The target is a type II toxin-antitoxin system RelE/ParE family toxin from the Telluria group.

Target sequence: MVRWSLAAAKLLAQTLEHIDTQDPGTALIIMQRVQSALDLIVLHPALGTPTTRPGIRWFAIPKTGHLIEYRAGKTGITVTRWARQARRRKG

Starting nanobody, numbered sequentially along the chain: QVQLVESGGGLVQAGDSLRLSCAASGRGLLFSAMGWFRQAPGKERERVASINFLSVTIDYADSVKGRFTISRDNAKRTLYLQMNTLKPEDTAVYYCAAKSLRGELYWGQGTQVTVSS

Modelled complex:
Amino acid sequence: MVRWSLAAAKLLAQTLEHIDTQDPGTALIIMQRVQSALDLIVLHPALGTPTTRPGIRWFAIPKTGHLIEYRAGKTGITVTRWARQARRRKG
Amino acid sequence: QVQLVESGGGLVQAGDSLRLSCAASGRGLLFSAMGWFRQAPGKERERVASINFLSVTIDYADSVKGRFTISRDNAKRTLYLQMNTLKPEDTAVYYCAAKSLRGELYWGQGTQVTVSS
């Protein structure tokens, strides 16, 4: 089972709605990629990269430019953050 | 606008199987959840089965657990309900429902399932 914090769910919806106004096909594909990532993380909660905060991992969702942060628990994971991946700065 | 169209209902005998389909069409097919509901004459509409795509959960009413299976195709445009070991008490109009990311609910027109003993 996956739980979403209210903040993370709101940001996901805002991101997808913004993209949907420009390209509905792309918004749907991104939603499908989010679903696929969640399916994988539920099966393999340790898949994400640990953060400096105990119990919190992050996972970049392929081809979306976004990542999630999550906490693994006894009955599943809780997504605590939805965020754009930072662009790499020079040098 | 979103349209949901159910199909696959009919008259069958107890113990038979049926597969219901719900085709989604239109704009804004970003759903957080989809599900099947049913309403027998004189009764309240009840949830039969649902998929929440964000919580990655599937829920069934106790009365159908082990007999019914909800699923969707790879393109996420068609929702299915496989109904096995049908009983007369499964007789109802079955409705497809979808919930947008904004929380808006959409309903199909319904398809009749009648199970004779």

All structures and binding effects described here are computed predictions, not experimental measurements.

The first design makes the nanobody swaps Val56→Ser/Leu101→Gly. Val56 in CDR2 rests against target Val2 and Leu38, and Leu101 in CDR3 against target Ala13 and Leu16. The pair is predicted to destabilize the complex greatly, and no reliable binding mode emerges. Stripping nonpolar side chains from two separate patches is the likely cause.

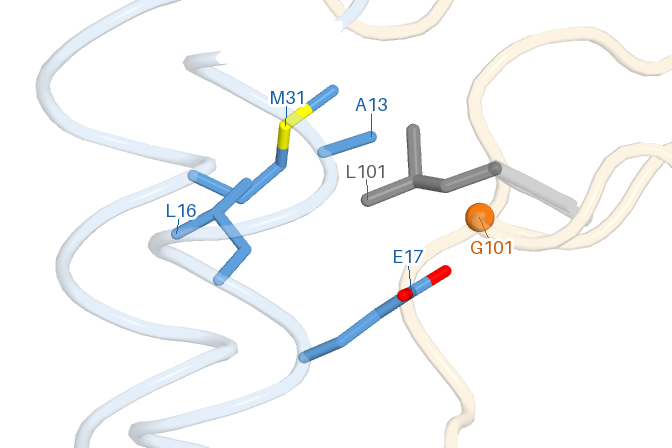
Leu101→Gly, overlaid on the earlier pose, with the old side chain gray, the new residue orange and target Ala13, Leu16, Glu17 and Met31 blue. Here and below, any dashes link polar atoms that lie close in one sampled model; the discussion ignores those that don't recur across predictions.

Leu54→Ile/Val56→Arg changes two CDR2 residues. Besides Val56, it replaces a leucine that lies against target Trp4 and Met31 and hydrogen-bonds to Trp4 through the backbone. This design is expected to be a much weaker binder, with no dependable placement. Isoleucine branches closer to the backbone and arginine brings charge to a nonpolar patch, so either could fit poorly.

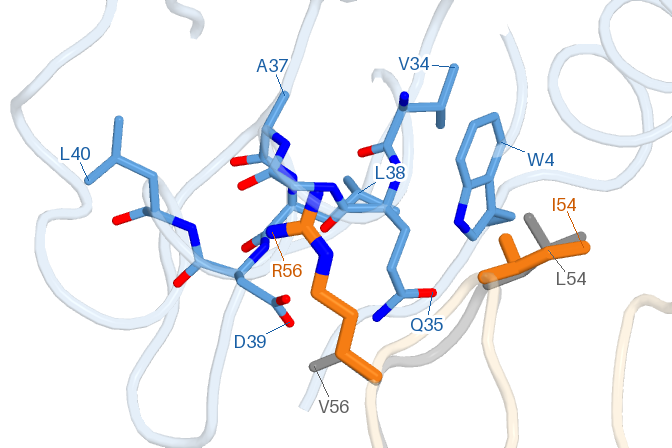
Leu54→Ile/Val56→Arg, overlaid on the earlier pose, near target Trp4, Gln35, Leu38 and Asp39.

Val56→Gly/Arg102→Ser alters the contact with target Val2 and Leu38 along with Arg102, which forms a salt bridge to target Glu17. The complex is predicted to be strongly destabilized, and its geometry is uncertain. Glycine cannot supply valine's packing, nor serine arginine's charge, and both losses may matter.

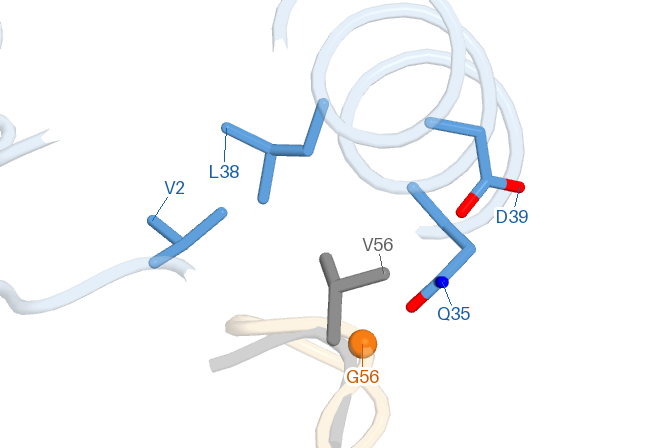
Val56→Gly, overlaid on the earlier pose, with target Val2, Gln35, Leu38 and Asp39.

Next comes Leu30→Met/Leu54→Ile. Leu30 in CDR1 sits among target Leu16, Asp20, Ala27 and Leu28, while Leu54 covers target Trp4 and Met31. A much weaker binder is expected, again without a trustworthy pose. Both swaps preserve hydrophobicity, which suggests that shape matters at one or both sites.

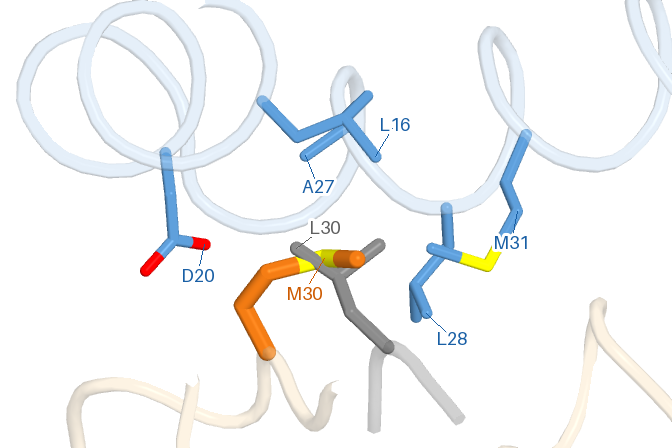
Leu30→Met beside target Leu16, Asp20, Ala27, Leu28 and Met31.

Gly28→Ala/Leu30→Tyr stays within CDR1, where Gly28 only grazes target Asp20 and Leu30 occupies the neighboring helical patch. These swaps are predicted to destabilize the complex. The nanobody cannot be placed with confidence, so contacts offer no explanation and neither swap can be singled out.

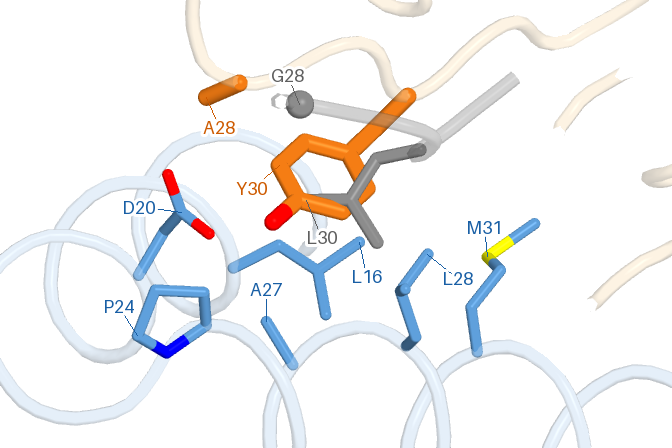
Gly28→Ala/Leu30→Tyr near target Leu16, Asp20, Pro24, Ala27 and Leu28.

Leu30→Ile/Thr57→Ile pairs a change at that same patch with one at Thr57, which leans on target Met1. The result is expected to be a weaker binder. Ile30 keeps target Leu16, Ala27 and Leu28 but loses Asp20, and Ile57 hardly reaches Met1. Thinner packing at both sites may account for the decline.

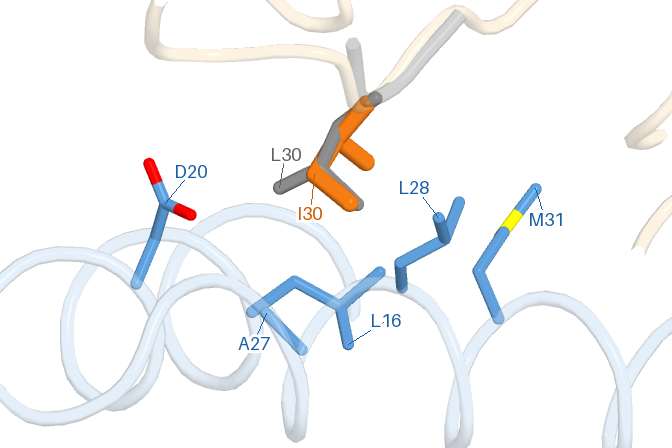
Leu30→Ile with target Leu16, Asp20, Ala27, Leu28 and Met31.

In Leu29→Ser/Ser55→Glu, the outgoing leucine just brushes target Leu28, and the outgoing serine makes a backbone-to-backbone hydrogen bond with target Val2. The pair is predicted to stabilize the complex, and this design becomes the baseline. Glu55 keeps the bond and also packs against Val2, while Ser29 has no lasting contact. The longer side chain at 55 may help, as may removing a little-used hydrophobic residue at 29.

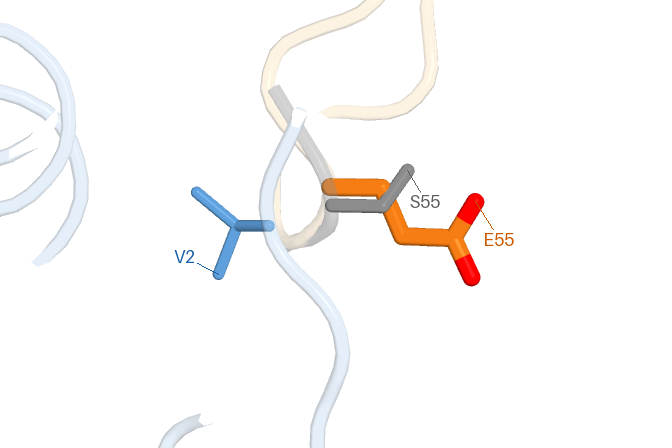
Ser55→Glu next to target Val2.

Phe31→Leu/Phe53→Glu replaces two aromatics, Phe31 lightly touching target Met31 and Phe53 lying against target Gln35. Compared with the new baseline, it is expected to be a far weaker binder, and no clear pose is found. Glutamate is probably a poor substitute for a broad packing surface, although Phe31 might also support the loop's shape.

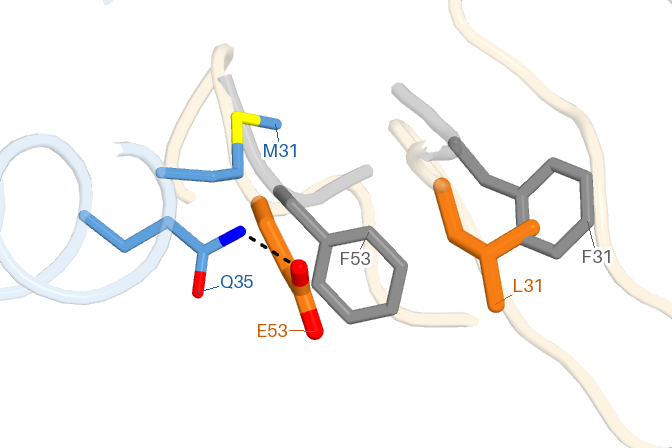
Phe31→Leu/Phe53→Glu with target Met31 and Gln35.

Arg27→His/Val56→Phe exchanges an arginine at the fringe of target Thr21 and the valine on target Val2 and Leu38. The swaps are predicted to destabilize the complex. His27 remains peripheral, and Phe56 adds target Gln35 and Asp39. However, Phe53 loses target Gln35, Leu54 stops packing on target Trp4, and Glu55 loses its backbone bond to target Val2. The bulky ring seems to win contacts at its neighbors' expense.

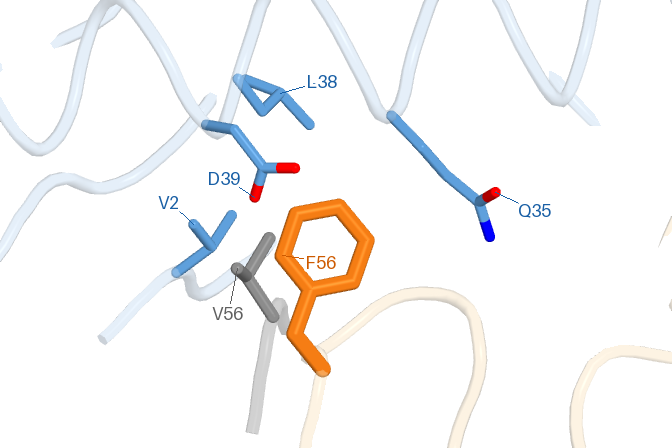
Val56→Phe among target Val2, Gln35, Leu38 and Asp39.

Leu30→Tyr/Val56→Leu enlarges both the residue on target Leu16, Asp20, Ala27 and Leu28 and the one on target Val2 and Leu38. This design is expected to be a stronger binder and takes over as the baseline. Both positions keep their partners, with Tyr30 adding target Met31 and Leu56 adding target Asp39, while Leu101 shifts from target Leu16 to Leu12. Fuller coverage of the helices is a plausible reason. Tyr30 fared poorly alongside Ala28 on the starting sequence, so its value may depend on the surrounding residues.

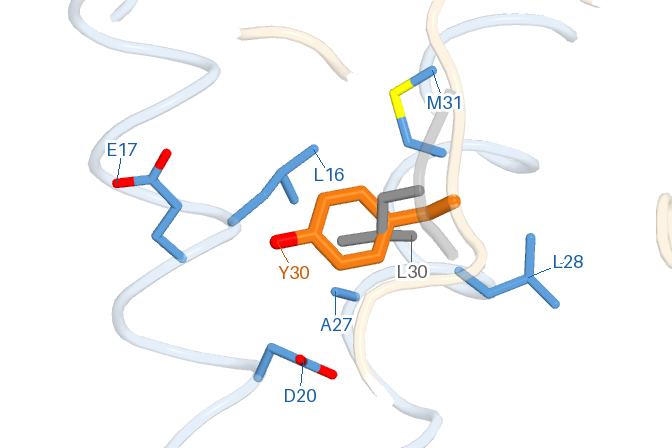
Leu30→Tyr with target Leu16, Glu17, Asp20, Ala27, Leu28 and Met31.

Arg27→Thr/Leu56→Met follows. In this baseline Arg27 rests on target Pro24, and Leu56 on target Val2, Leu38 and Asp39. A large destabilization of the complex is predicted. Met56 retains leucine's partners, but Thr27 only skims target Asp20, and Leu101 trades target Met31 for Leu16. The lost Pro24 contact or methionine's greater flexibility could contribute.

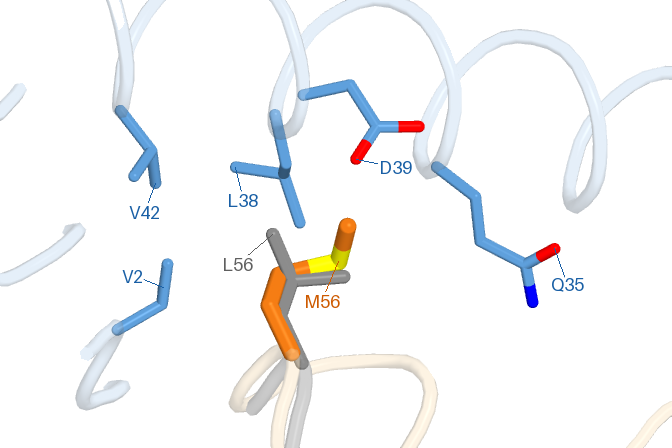
Leu56→Met with target Val2, Gln35, Leu38, Asp39 and Val42.

Arg27→Ile/Ser29→Tyr replaces the arginine on target Pro24 and a serine now faintly touching target Leu28. The design is expected to be a much weaker binder. Ile27 merely grazes target Asp20, and Tyr29 gains little on target Leu28. Tyr30 loses that leucine, although Leu101 regains target Leu16. A shorter reach at 27 and extra bulk at 29 may unsettle CDR1.

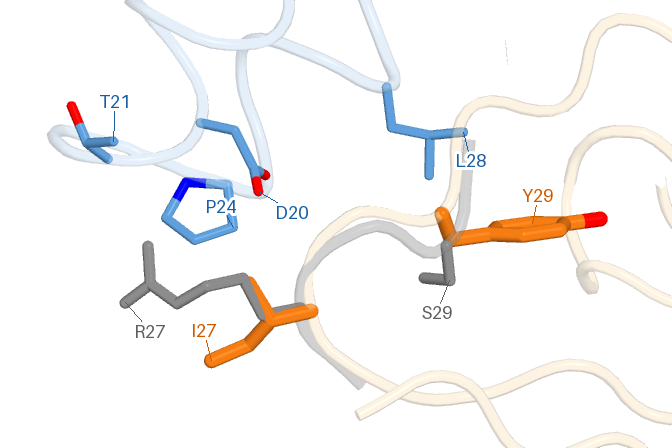
Arg27→Ile/Ser29→Tyr near target Asp20, Thr21, Pro24 and Leu28.

With Gly28→Pro/Thr57→Lys, the residues replaced are a glycine whose backbone now hydrogen-bonds to target Asp20 and a threonine in marginal contact with target Met1. The predicted stability of the complex is essentially unchanged, and the baseline stays. Pro28 loses the bond, Lys57 has no persistent partner, and Leu101 leaves target Met31. These contacts may be dispensable, or a stiffer loop may offset their loss.

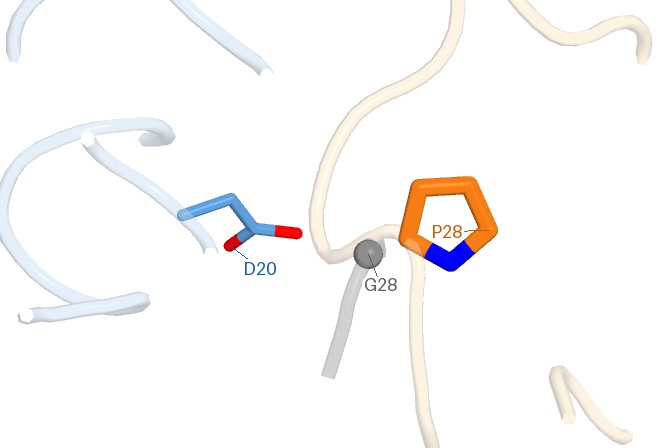
Gly28→Pro beside target Asp20.

Arg27→Lys/Leu54→Asn alters the contact with target Pro24 and the leucine now nestled among target Trp4, Leu12 and Met31. It is predicted to destabilize the complex severely, leaving no credible pose. Lysine preserves the charge at 27, so suspicion falls more on burying a polar amide in a hydrophobic site, though neither swap is tested alone.

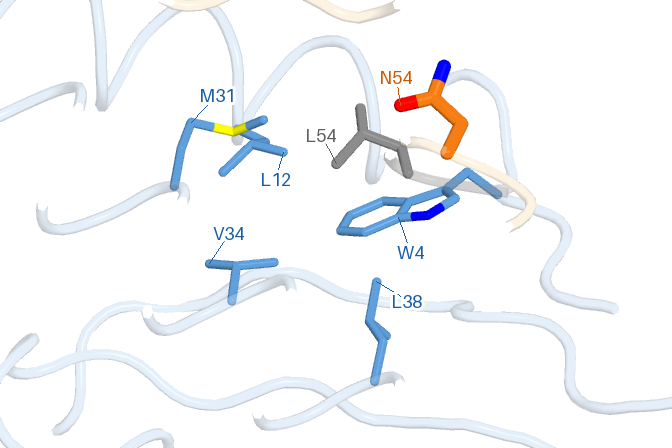
Leu54→Asn, overlaid on the earlier pose, with target Trp4, Leu12, Met31, Val34 and Leu38.

Tyr30→Phe/Leu56→Gly removes the hydroxyl from the ring spanning target Leu16, Asp20, Ala27, Leu28 and Met31, and the whole side chain facing target Val2, Leu38 and Asp39. A far weaker binder is expected. Phe30 loses target Leu16 and Met31, and Gly56 makes no stable contact. Gly28, Phe53 and Leu54 also let go of target Asp20, Gln35 and Leu12, respectively. Emptying position 56 may loosen the whole interface, so the hydroxyl's own worth is unclear.

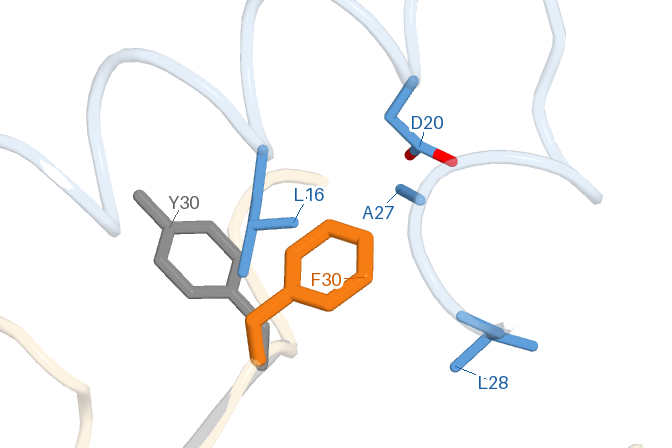
Tyr30→Phe, with the old binder overlaid on the new pose, near target Leu16, Asp20, Ala27 and Leu28.

Ser29→Phe/Leu56→His puts rings in place of the serine bordering target Leu28 and the leucine on target Val2, Leu38 and Asp39. The complex is predicted to be greatly destabilized, with no well-defined arrangement. Histidine is likely too polar and rigid for leucine's site, and Phe29 could crowd CDR1.

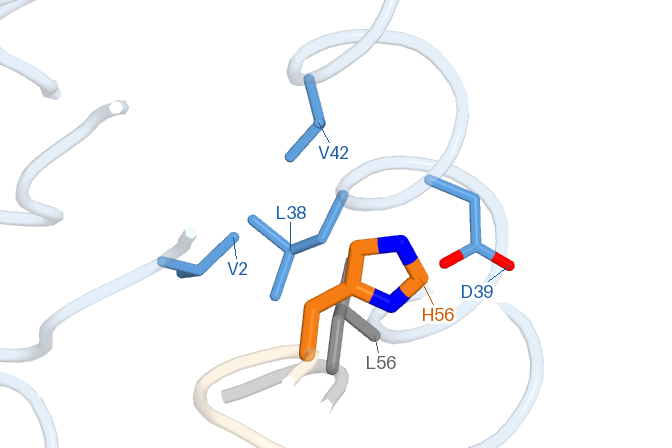
Leu56→His with target Val2, Leu38, Asp39 and Val42.

Ser32→Trp/Thr57→Ser changes a CDR1 serine with no regular target partner and the threonine that skims target Met1. This design is expected to be a stronger binder and becomes the baseline. Trp32 packs against target Trp4, Ser57 makes no steady contact, and Glu55 loses its backbone bond to target Val2. The new aromatic packing probably outweighs that loss, though Ser57 may contribute too.

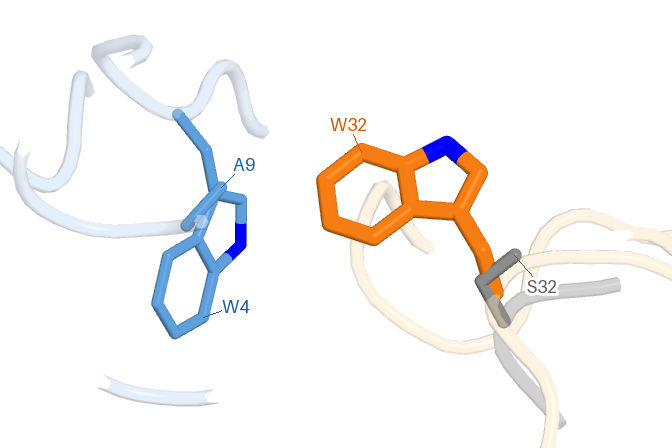
Ser32→Trp with target Trp4 and Ala9.

That design is the best overall, carrying Leu29→Ser/Leu30→Tyr/Ser32→Trp/Ser55→Glu/Val56→Leu/Thr57→Ser. It has a confidently modelled interface and is expected to be a far stronger binder than the starting nanobody.

Final sequence: QVQLVESGGGLVQAGDSLRLSCAASGRGSYFWAMGWFRQAPGKERERVASINFLELSIDYADSVKGRFTISRDNAKRTLYLQMNTLKPEDTAVYYCAAKSLRGELYWGQGTQVTVSS

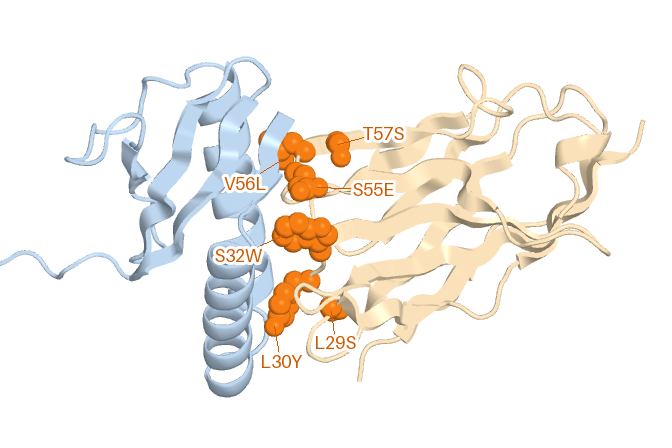
The final complex, with the target pale blue, the nanobody pale orange and side chains that differ from the start as orange spheres.

The predictions favor well-fitted hydrophobic coverage of the target's helices and N-terminal strand. In CDR1, that means Tyr30 across target Leu16, Asp20, Ala27, Leu28 and Met31, and Trp32 on target Trp4. In CDR2, it means Phe53 on target Gln35, Leu54 among target Trp4, Leu12 and Met31, Glu55 against target Val2, and a medium-sized branched aliphatic residue at 56, preferably leucine, on target Val2 and Leu38. CDR3 supplies nonpolar Leu101 for target Leu12, Ala13 and Met31, and positively charged Arg102 for target Glu17. Framework Lys76 and Arg77 also touch target Leu28 but remain untested.

The predictions also favor keeping Arg27 and a small residue at 29, while positions 28 and 57 tolerate some change. They disfavor isoleucine or asparagine at 54, glutamate at 53, stripping the side chains at 101 or 102, and tiny, polar, aromatic or long flexible residues at 56. Because every design combines swaps, each of these preferences is an inference from pairs.